# Binding the hydrophobic face and histidine cluster of DinB

The site on damage-inducible protein DinB from Terriglobia posed a mixed chemical problem. A binder had to cover methionines and aromatic rings while offering hydrogen bonds to nearby histidines and amides, which are costly to bury without partners.

Target sequence: MNPAEAKGIANMWIEGIEREYETTKKVVAAIPESQLDFKLGDKGRTMRELAWHLVASEAWFADGIIKGDFSHAEAAAPAGGVSAMTAFYNNELPGKIAKVKQLSGDDLSKIINFFGVMQVPNVMLLGFWNNHSIHHRGQLSTYLRAVNAHVPSIYGGSADEPFQMPAGA

Starting minibinder, 64 residues: SIFEEILFDGDDLEFFLAMMRRDPKFMKKYAKRKGFSEETIEIFQEVLDQLDRLLEEVRERNRQ

Modelled complex:
């Protein structure tokens, strides 16, 4: 991939990630502490597990893109509840996003062996990060409605645009 | 696979792979319109082809 073109593509996806970060922060903060053990169905994730996977996976994607290597694990869930998960997200993600913004076109055009299943340019993983986060945030919003929590309504049209785009399925 | 274990439970993986195809598909069209290099356009096609293969593998497994 051409490095200058990779950098231009990255700037586009980073803008999206920054907008989605503000929405995700509000949705996670809206979780009632008393509902962290709620499950939608017998075999689903709990509210706690879903919320933690959402925020930890963003850090995981960010760290992998920064390193050009995805062999690390997701961070372990903190002790505590909503405040601990919110603190992780607020404290860790802005610095990681800033580091992603500083990546060169050469860093972004690097082909990643993604778990031996895909060969993808590093910049493409910004898109995968954003898609993954929007997907799980949609699930989390459904959990909030199921427990009658108030879902923050900060959706400008862009927060839901990936779900309105033509699906390949 | 470890991909499934880290990113998704098995029930969501098919849906997410189908959704992920939209990025390289859109970016290929965008890159052509903007006059991006053939190297960059080709990489988006290669990502799309790999996602199509992964998606078919997951669909076959889910059919049992």
């Amino acid at each position: 991939m051409n490095p200058a073109e990779a950098k231009g593509i990255a700037n586009m996806w980073i803008e999206g990630i920054e907008r989605e970060y503000e929405t995700t922060k509000k949705v996670v903060a809206a979780i009632p502490e008393s509902q962290l053990d709620f499950k939608l169905g017998d075999k689903g994730r709990t509210m706690r597990e879903l919320a933690w996977h959402l925020v930890a996976s963003e850090a995981w994607f960010a760290d992998g893109i920064i390193k050009g290597d995805f062999s690390h694990a997701e961070a372990a869930a903190p002790a505590g509840g909503v405040s601990a998960m919110t603190a992780f997200y607020n404290n860790e993600l802005p610095g990681k996003i800033a580091k992603v913004k500083q990546l060169s076109g050469d860093d972004l055009s690097k082909i990643i062996n993604f778990f031996g299943v895909m060969q993808v340019p590093n910049v493409m993983l910004l898109g995968f990060w954003n898609n993954h986060s929007i997907h799980h945030r949609g699930q989390l919003s459904t959990y909030l409605r199921a427990v009658n929590a108030h879902v923050p309504s900060i959706y400008g049209g862009s927060a839901d645009e990936p779900f309105q785009m033509p699906a390949g399925a | 696979s470890i991909f499934e274990e880290i990113l998704f439970d098995g029930d969501d993986l098919e849906f997410f792979l189908a959704m992920m195809r939209r990025d390289p598909k859109f970016m290929k069209k965008y890159a052509k319109r903007k006059g991006f290099s053939e190297e960059t356009i080709e990489i988006f096609q290669e990502v799309l082809d790999q996602l199509d293969r992964l998606l078919e593998e997951v669909r076959e497994r889910n059919r049992q």

All structures and binding changes were computed rather than measured, reflecting a prediction of each variant's interface.

The binder's first helix and following loop initially covered target Trp60, Phe61, Phe114 and Phe115. Its second helix ran from target His135 past Asn131 to Trp13, and its third lay against the target's N-terminus and the strand around Met118. Below, mutated residues always belong to the binder, and their contact partners to the target. The baseline is the best design at each point.

## The first loop and its neighboring helices

The first variant combined L7A and I43S. Leu7 had packed against Trp60, Phe61 and Phe114, with backbone hydrogen bonds to His53 and His132, while Ile43 had touched Met1 and Pro121. Predicted binding was stronger, and both mutations entered the baseline. Ala7 only grazed the histidines, whereas Ser43 stayed against Met1 and hydrogen-bonded to its backbone. That bond may have helped, or the smaller alanine may have let the loop settle.

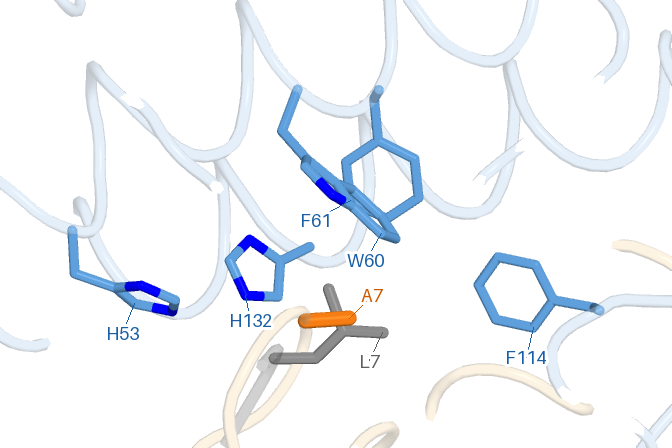
L7A beside target His53, Trp60, Phe61, Phe114 and His132, with the old side chain gray, the new one orange and target residues blue. In every panel, a dashed line is a polar contact in that particular model; the discussion ignores those that don't recur across predictions.

F3L and M20N changed a phenylalanine resting on Phe114 and Phe115 and a methionine resting on Phe128. The pair was predicted to be harmless but was not kept. Leu3 touched Val117, Asn20 retained Phe128 and hydrogen-bonded to Asn131, and binder Phe16 gained Phe128. These gains may have offset the lost aromatic packing.

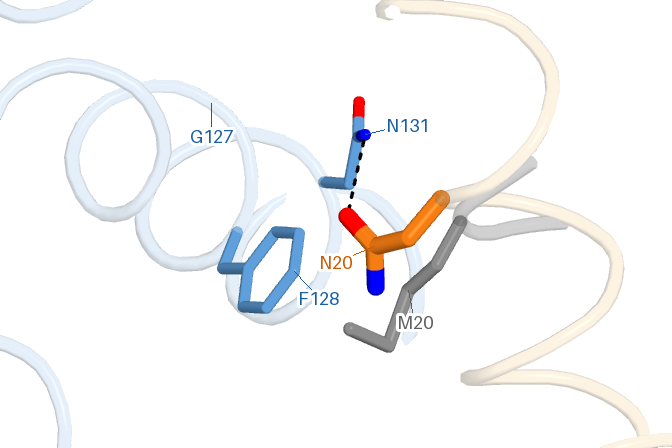
M20N beside target Gly127, Phe128 and Asn131.

Next came F8L, F16N, R22K and L54T. Phe16 had covered Asn131, His132 and His135, and Leu54 had met Val117 and Met118; Phe8 and Arg22 had no stable partners. Predicted binding was much weaker. The binder adopted another pose, with Thr54 against Ile9, Met12 and Trp13, and Leu8 and Asn16 brushing Gln119. Losing the ring at position 16 was a plausible cause, though not an isolated one.

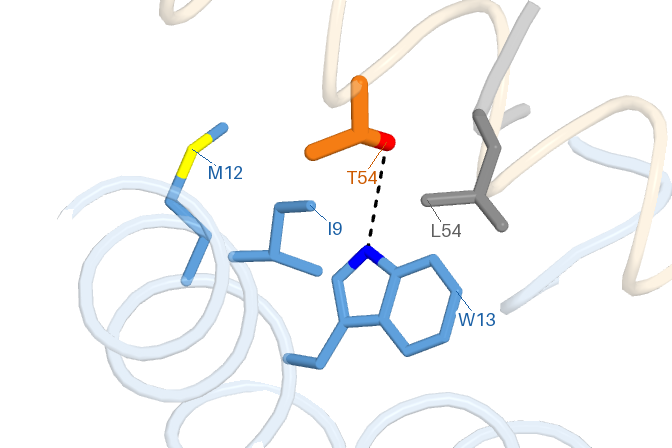
L54T near target Ile9, Met12 and Trp13, with the old binder overlaid on the new pose.

F8G and F15Q removed two rings, of which only Phe15 had a steady partner, His135. This pair was predicted to be very harmful. The binder sat differently, and neither new residue held a contact. Either lost histidine packing or a more flexible loop could have been responsible.

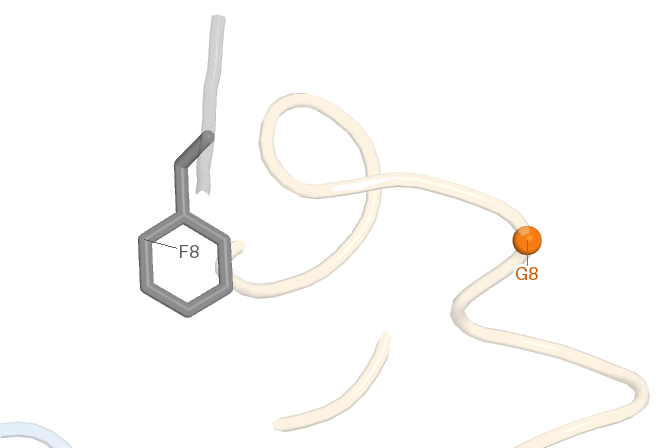
F8G, with the old binder overlaid on the new pose and no target residue near enough to draw.

## The surface around target Phe128 and Asn131

F16W, M20N, M27L and L54A were tried together. Phe16 had lain on Asn131, His132 and His135, Met20 on Phe128, Met27 on Ile9, Met12 and Trp13, and Leu54 on Val117 and Met118. The result was stronger predicted binding, and all four were carried forward.

Trp16 packed against Phe128, Asn131 and His132 and hydrogen-bonded to the Phe128 backbone. Asn20 again bonded to Asn131, Leu27 covered Ile9, Trp13 and Met124, and Ala54 made no lasting contact. Binder Met19 also reached Ile134. Tryptophan offers a broader ring and a hydrogen-bond donor that phenylalanine lacks, which may have suited this partly polar surface, but the credit belonged to the group.

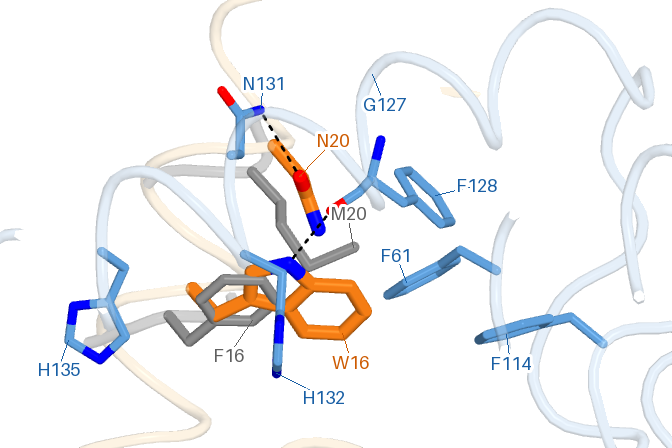
F16W and M20N among target residues including Phe128, Asn131 and His132.

E5D shortened a binder glutamate that had skimmed His53, Trp60, Ala73 and Glu74, while D23P replaced an aspartate that touched Trp13 and hydrogen-bonded to Asn131. Modelled binding became far weaker. Asp5 had no steady partner, and Pro23 met Trp13, Gly127 and Asn131 without the hydrogen bond. Binder Ile6 and Phe8 lost backbone bonds to His132 and Arg45, respectively. Proline may have distorted the second helix as well as removing a polar anchor.

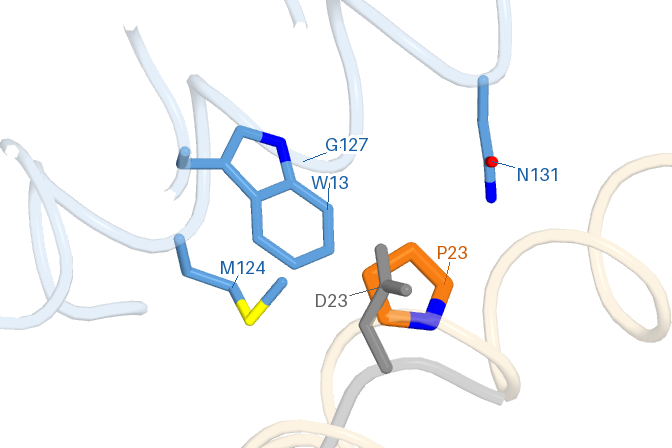
D23P beside target Trp13, Met124, Gly127 and Asn131.

## The histidine cluster and the target's N-terminus

I6K, D12F, F36I and F44Y spanned both regions. Ile6 had packed on Trp60 and bonded through its backbone to His53 and His132; Asp12 had hydrogen-bonded to His135 and Gln139. Phe36 had touched Glu5 and Ile9, and Phe44 had touched Met1, Ile9 and Met124. The set was predicted to be very harmful, and the binder could not be placed reliably. Putting a charge beside Trp60 and a ring among polar partners probably mismatched both patches.

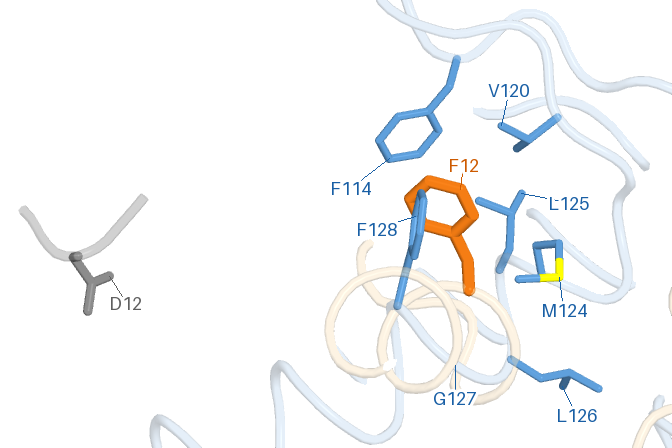
D12F overlaid on the earlier pose, with target residues including Phe114, Met124 and Phe128.

E39A and Q50N shortened two third-helix residues. Glu39 had hydrogen-bonded to the Met1 backbone, and Gln50 to the Gln119 backbone while lying against Met118. Predicted binding was much weaker, with no dependable pose. Alanine cannot make a side-chain hydrogen bond and asparagine has less reach than glutamine, so both attachments may have failed.

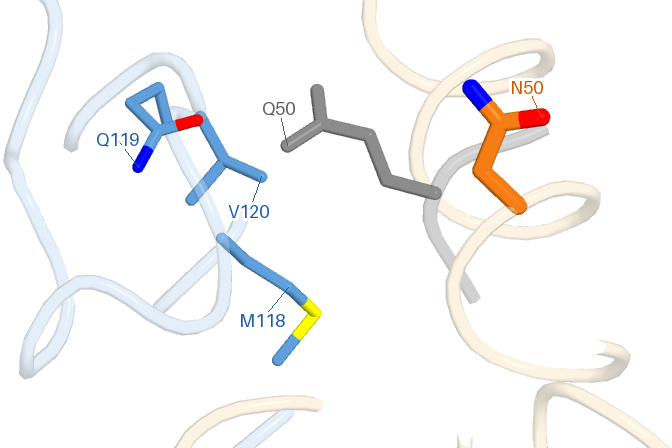
Q50N overlaid on the earlier pose, beside target Met118, Gln119 and Val120.

Another variant carried I2A, I6L, M19E and N20E. Ile2 had contacted Phe115, and Ile6 had engaged Trp60, His53 and His132; Met19 had covered Asn131 and Ile134, and Asn20 had met Phe128 and Asn131. Computed binding weakened sharply. In a shifted pose, Ala2 kept Phe115, but Leu6 lost His132, Glu19 disengaged and Glu20 kept only Phe128. Binder Phe8 also lost contacts. Adjacent negative charges probably suited this uncharged patch poorly.

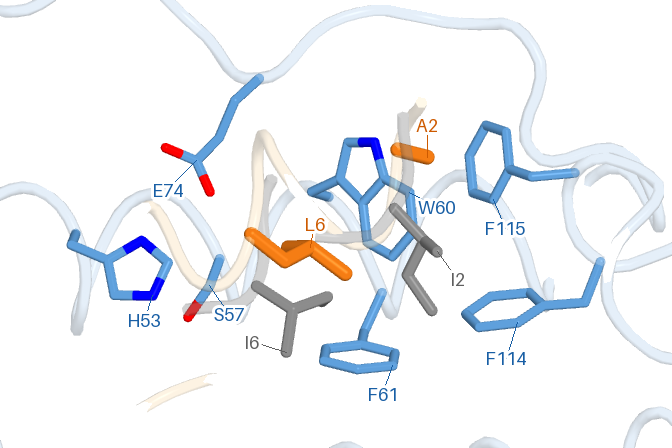
I6L and I2A with target residues including His53, Trp60 and Phe115.

F8D, D12N, F36K and S37K mainly altered the loops. In this baseline Phe8 lay against Arg45, Leu50, His53 and His136, and Asp12 bonded to His135 and Gln139. Phe36 covered target Glu5 and Ile9, and Ser37 bonded to that glutamate. The combination was predicted to be very harmful and gave no trustworthy placement. Any attraction between the lysines and target Glu5 apparently could not replace the original packing and hydrogen bonds.

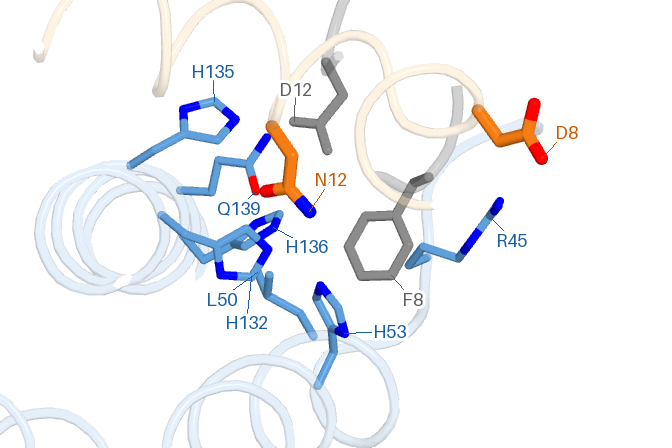
F8D and D12N overlaid on the earlier pose, near target Arg45, His53, His135 and Gln139.

## The central patch and the third helix

W16V, N20L, S43L and L51I changed three residues surrounding Phe128, along with the serine bonded to Met1. Trp16 and Asn20 had also engaged Asn131, and Leu51 had touched Met118. Far weaker predicted binding followed. Val16 lost steady contact, Leu20 kept only Phe128, and Ile51 only Met118. Leu43 packed against Met1, Ile111 and Pro121 without the hydrogen bond. Extra hydrophobic contact at the edge seemingly did not compensate for the central losses.

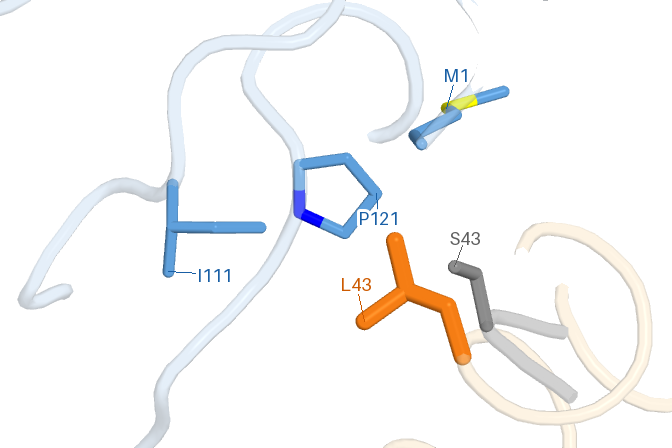
S43L beside target Met1, Ile111 and Pro121.

A7Y, F36Y, T40N and V47K came next. Ala7 had grazed His53, Phe36 had covered Glu5 and Ile9, Thr40 had hydrogen-bonded to Asn2 and Glu5, and Val47 had rested on Val120 and Met124. Together they were predicted to be severely harmful. No reliable pose emerged to explain this, although lysine on a hydrophobic patch and a bulky tyrosine in the first loop were reasonable suspects.

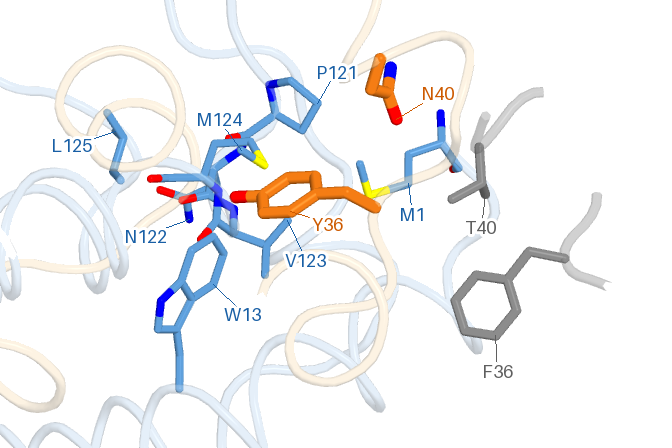
T40N and F36Y overlaid on the earlier pose, with target residues including Met1, Trp13 and Pro121.

W16Y, M19L, T40R and S43I replaced the tryptophan bonded to Phe128, the methionine on Asn131 and Ile134, and two hydroxyl residues bonded to the target's N-terminal segment. Predicted binding was much weaker, and the binder's position was uncertain. Larger residues at 40 and 43 may have disrupted the close polar fit, so tyrosine at 16 could not be judged separately.

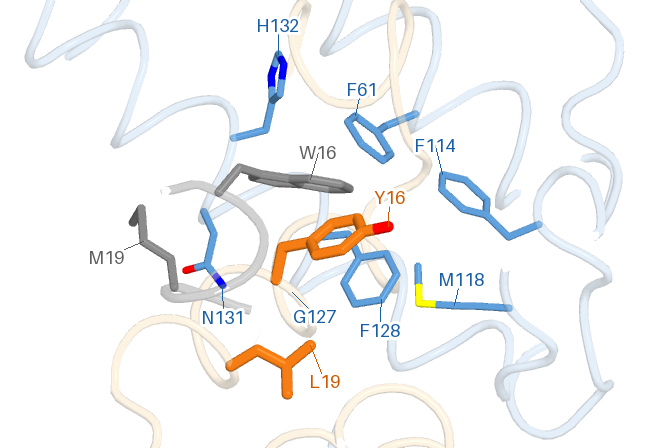
W16Y and M19L overlaid on the earlier pose, near target Phe128, Asn131 and His132.

## From target Arg45 along the binder's second helix

F8G and P24T removed the ring lying on Arg45, Leu50, His53 and His136 and the proline touching Met124. Predicted binding was essentially unchanged, and the baseline stayed. Gly8 only brushed Arg45, while Thr24 kept Met124. New contacts may have compensated: binder Ala7 bonded through its backbone to His136, Asp12 formed a salt bridge with Arg45, and Trp16 reached Phe61. This tolerance cast suspicion on F15Q in the earlier F8G pairing, although the baselines differed.

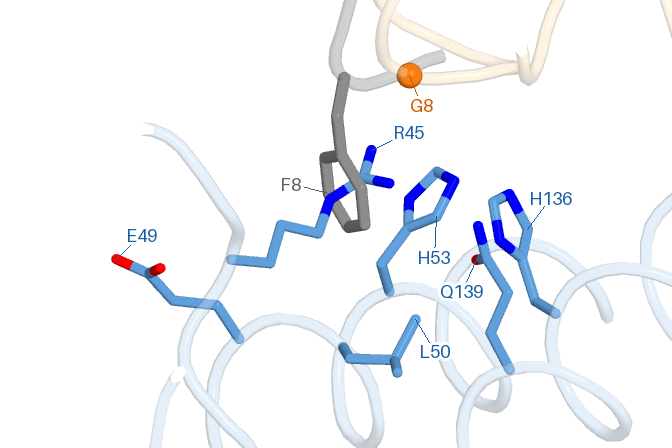
F8G with target residues including Arg45, Leu50, His53 and His136.

I2Y, A7G, D12S and W16L were then combined. Ile2 had met Phe115, Ala7 had skimmed His53, Asp12 had bonded to His135 and Gln139, and Trp16 had covered Phe128, Asn131 and His132. The prediction was for far weaker binding. The pose changed, leaving all four new residues without stable partners, perhaps because two anchors on the second helix were lost together.

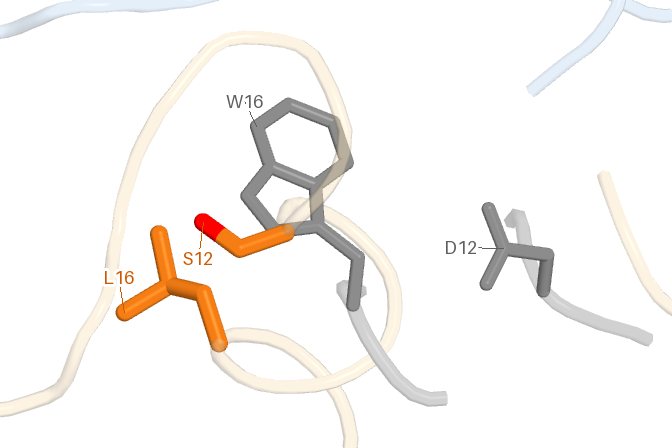
W16L and D12S, with the old binder overlaid on the new pose and no target residue within drawing range.

F15I and D23V replaced the ring on His135 and the aspartate that met Trp13 and bonded to Asn131. They were predicted to be very harmful. Ile15 still touched His135 and Val23 still touched Trp13, but the Asn131 bond disappeared and binder Met19 lost Ile134. These modest changes did not fully explain the drop; beta-branched residues may also have strained the helix.

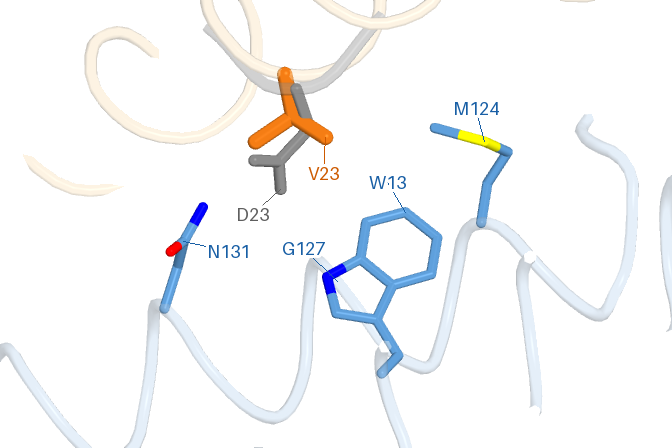
D23V beside target Trp13, Met124, Gly127 and Asn131.

I6F, F15E, W16F and M19E altered the isoleucine on Trp60 and His132 and three residues that together covered Phe128, Asn131, His132, Ile134 and His135. Predicted binding was again much weaker, with no credible placement. Exchanging hydrophobic cover for two carboxylates, while removing the indole donor, probably contributed.

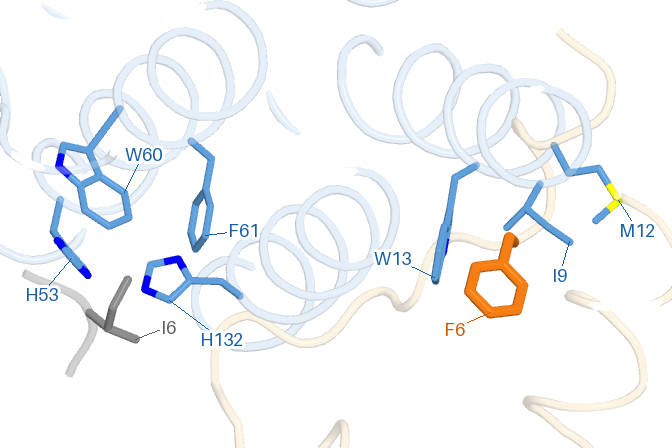
I6F overlaid on the earlier pose, with target residues including His53, Trp60 and His132.

## The whole interface

The best design carried L7A, F16W, M20N, M27L, I43S and L54A. Its interface was confidently modelled, and its predicted binding was far stronger than the starting design's.

Final sequence: SIFEEIAFDGDDLEFWLAMNRRDPKFLKKYAKRKGFSEETIESFQEVLDQLDRALEEVRERNRQ

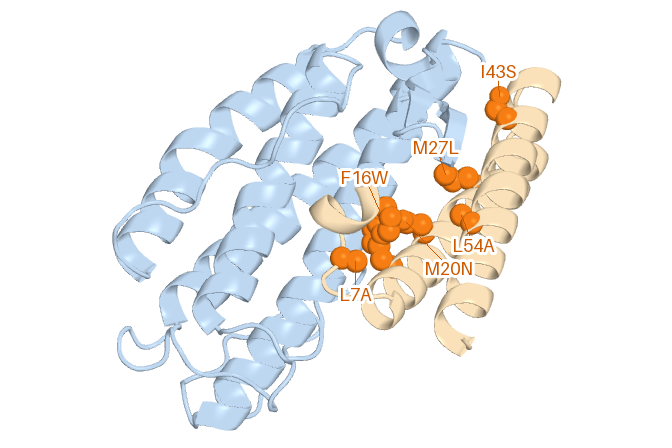
The final complex, with the target pale blue, the binder pale orange and side chains changed from the start as orange spheres.

Because mutations always came in groups, preferences at single positions remained inferences. The predictions favored a second helix that combined packing with hydrogen bonds: aromatic Phe15 and Trp16, hydrophobic Met19 and Leu27, Asp12 facing target His135 and Gln139, and short polar Asn20 and Asp23 facing target Asn131. Elsewhere they favored keeping hydrophobic binder residues at 6, 36, 44, 47 and 51, small hydroxyl residues at 37, 40 and 43, and the reach of Glu39 and Gln50 toward the target's backbone.

Binder positions 3, 7, 8 and 54 tolerated smaller side chains in some combinations. The predictions disfavored variants with a nonaromatic residue at 16, proline or valine at 23, or new charges against the target's hydrophobic patches.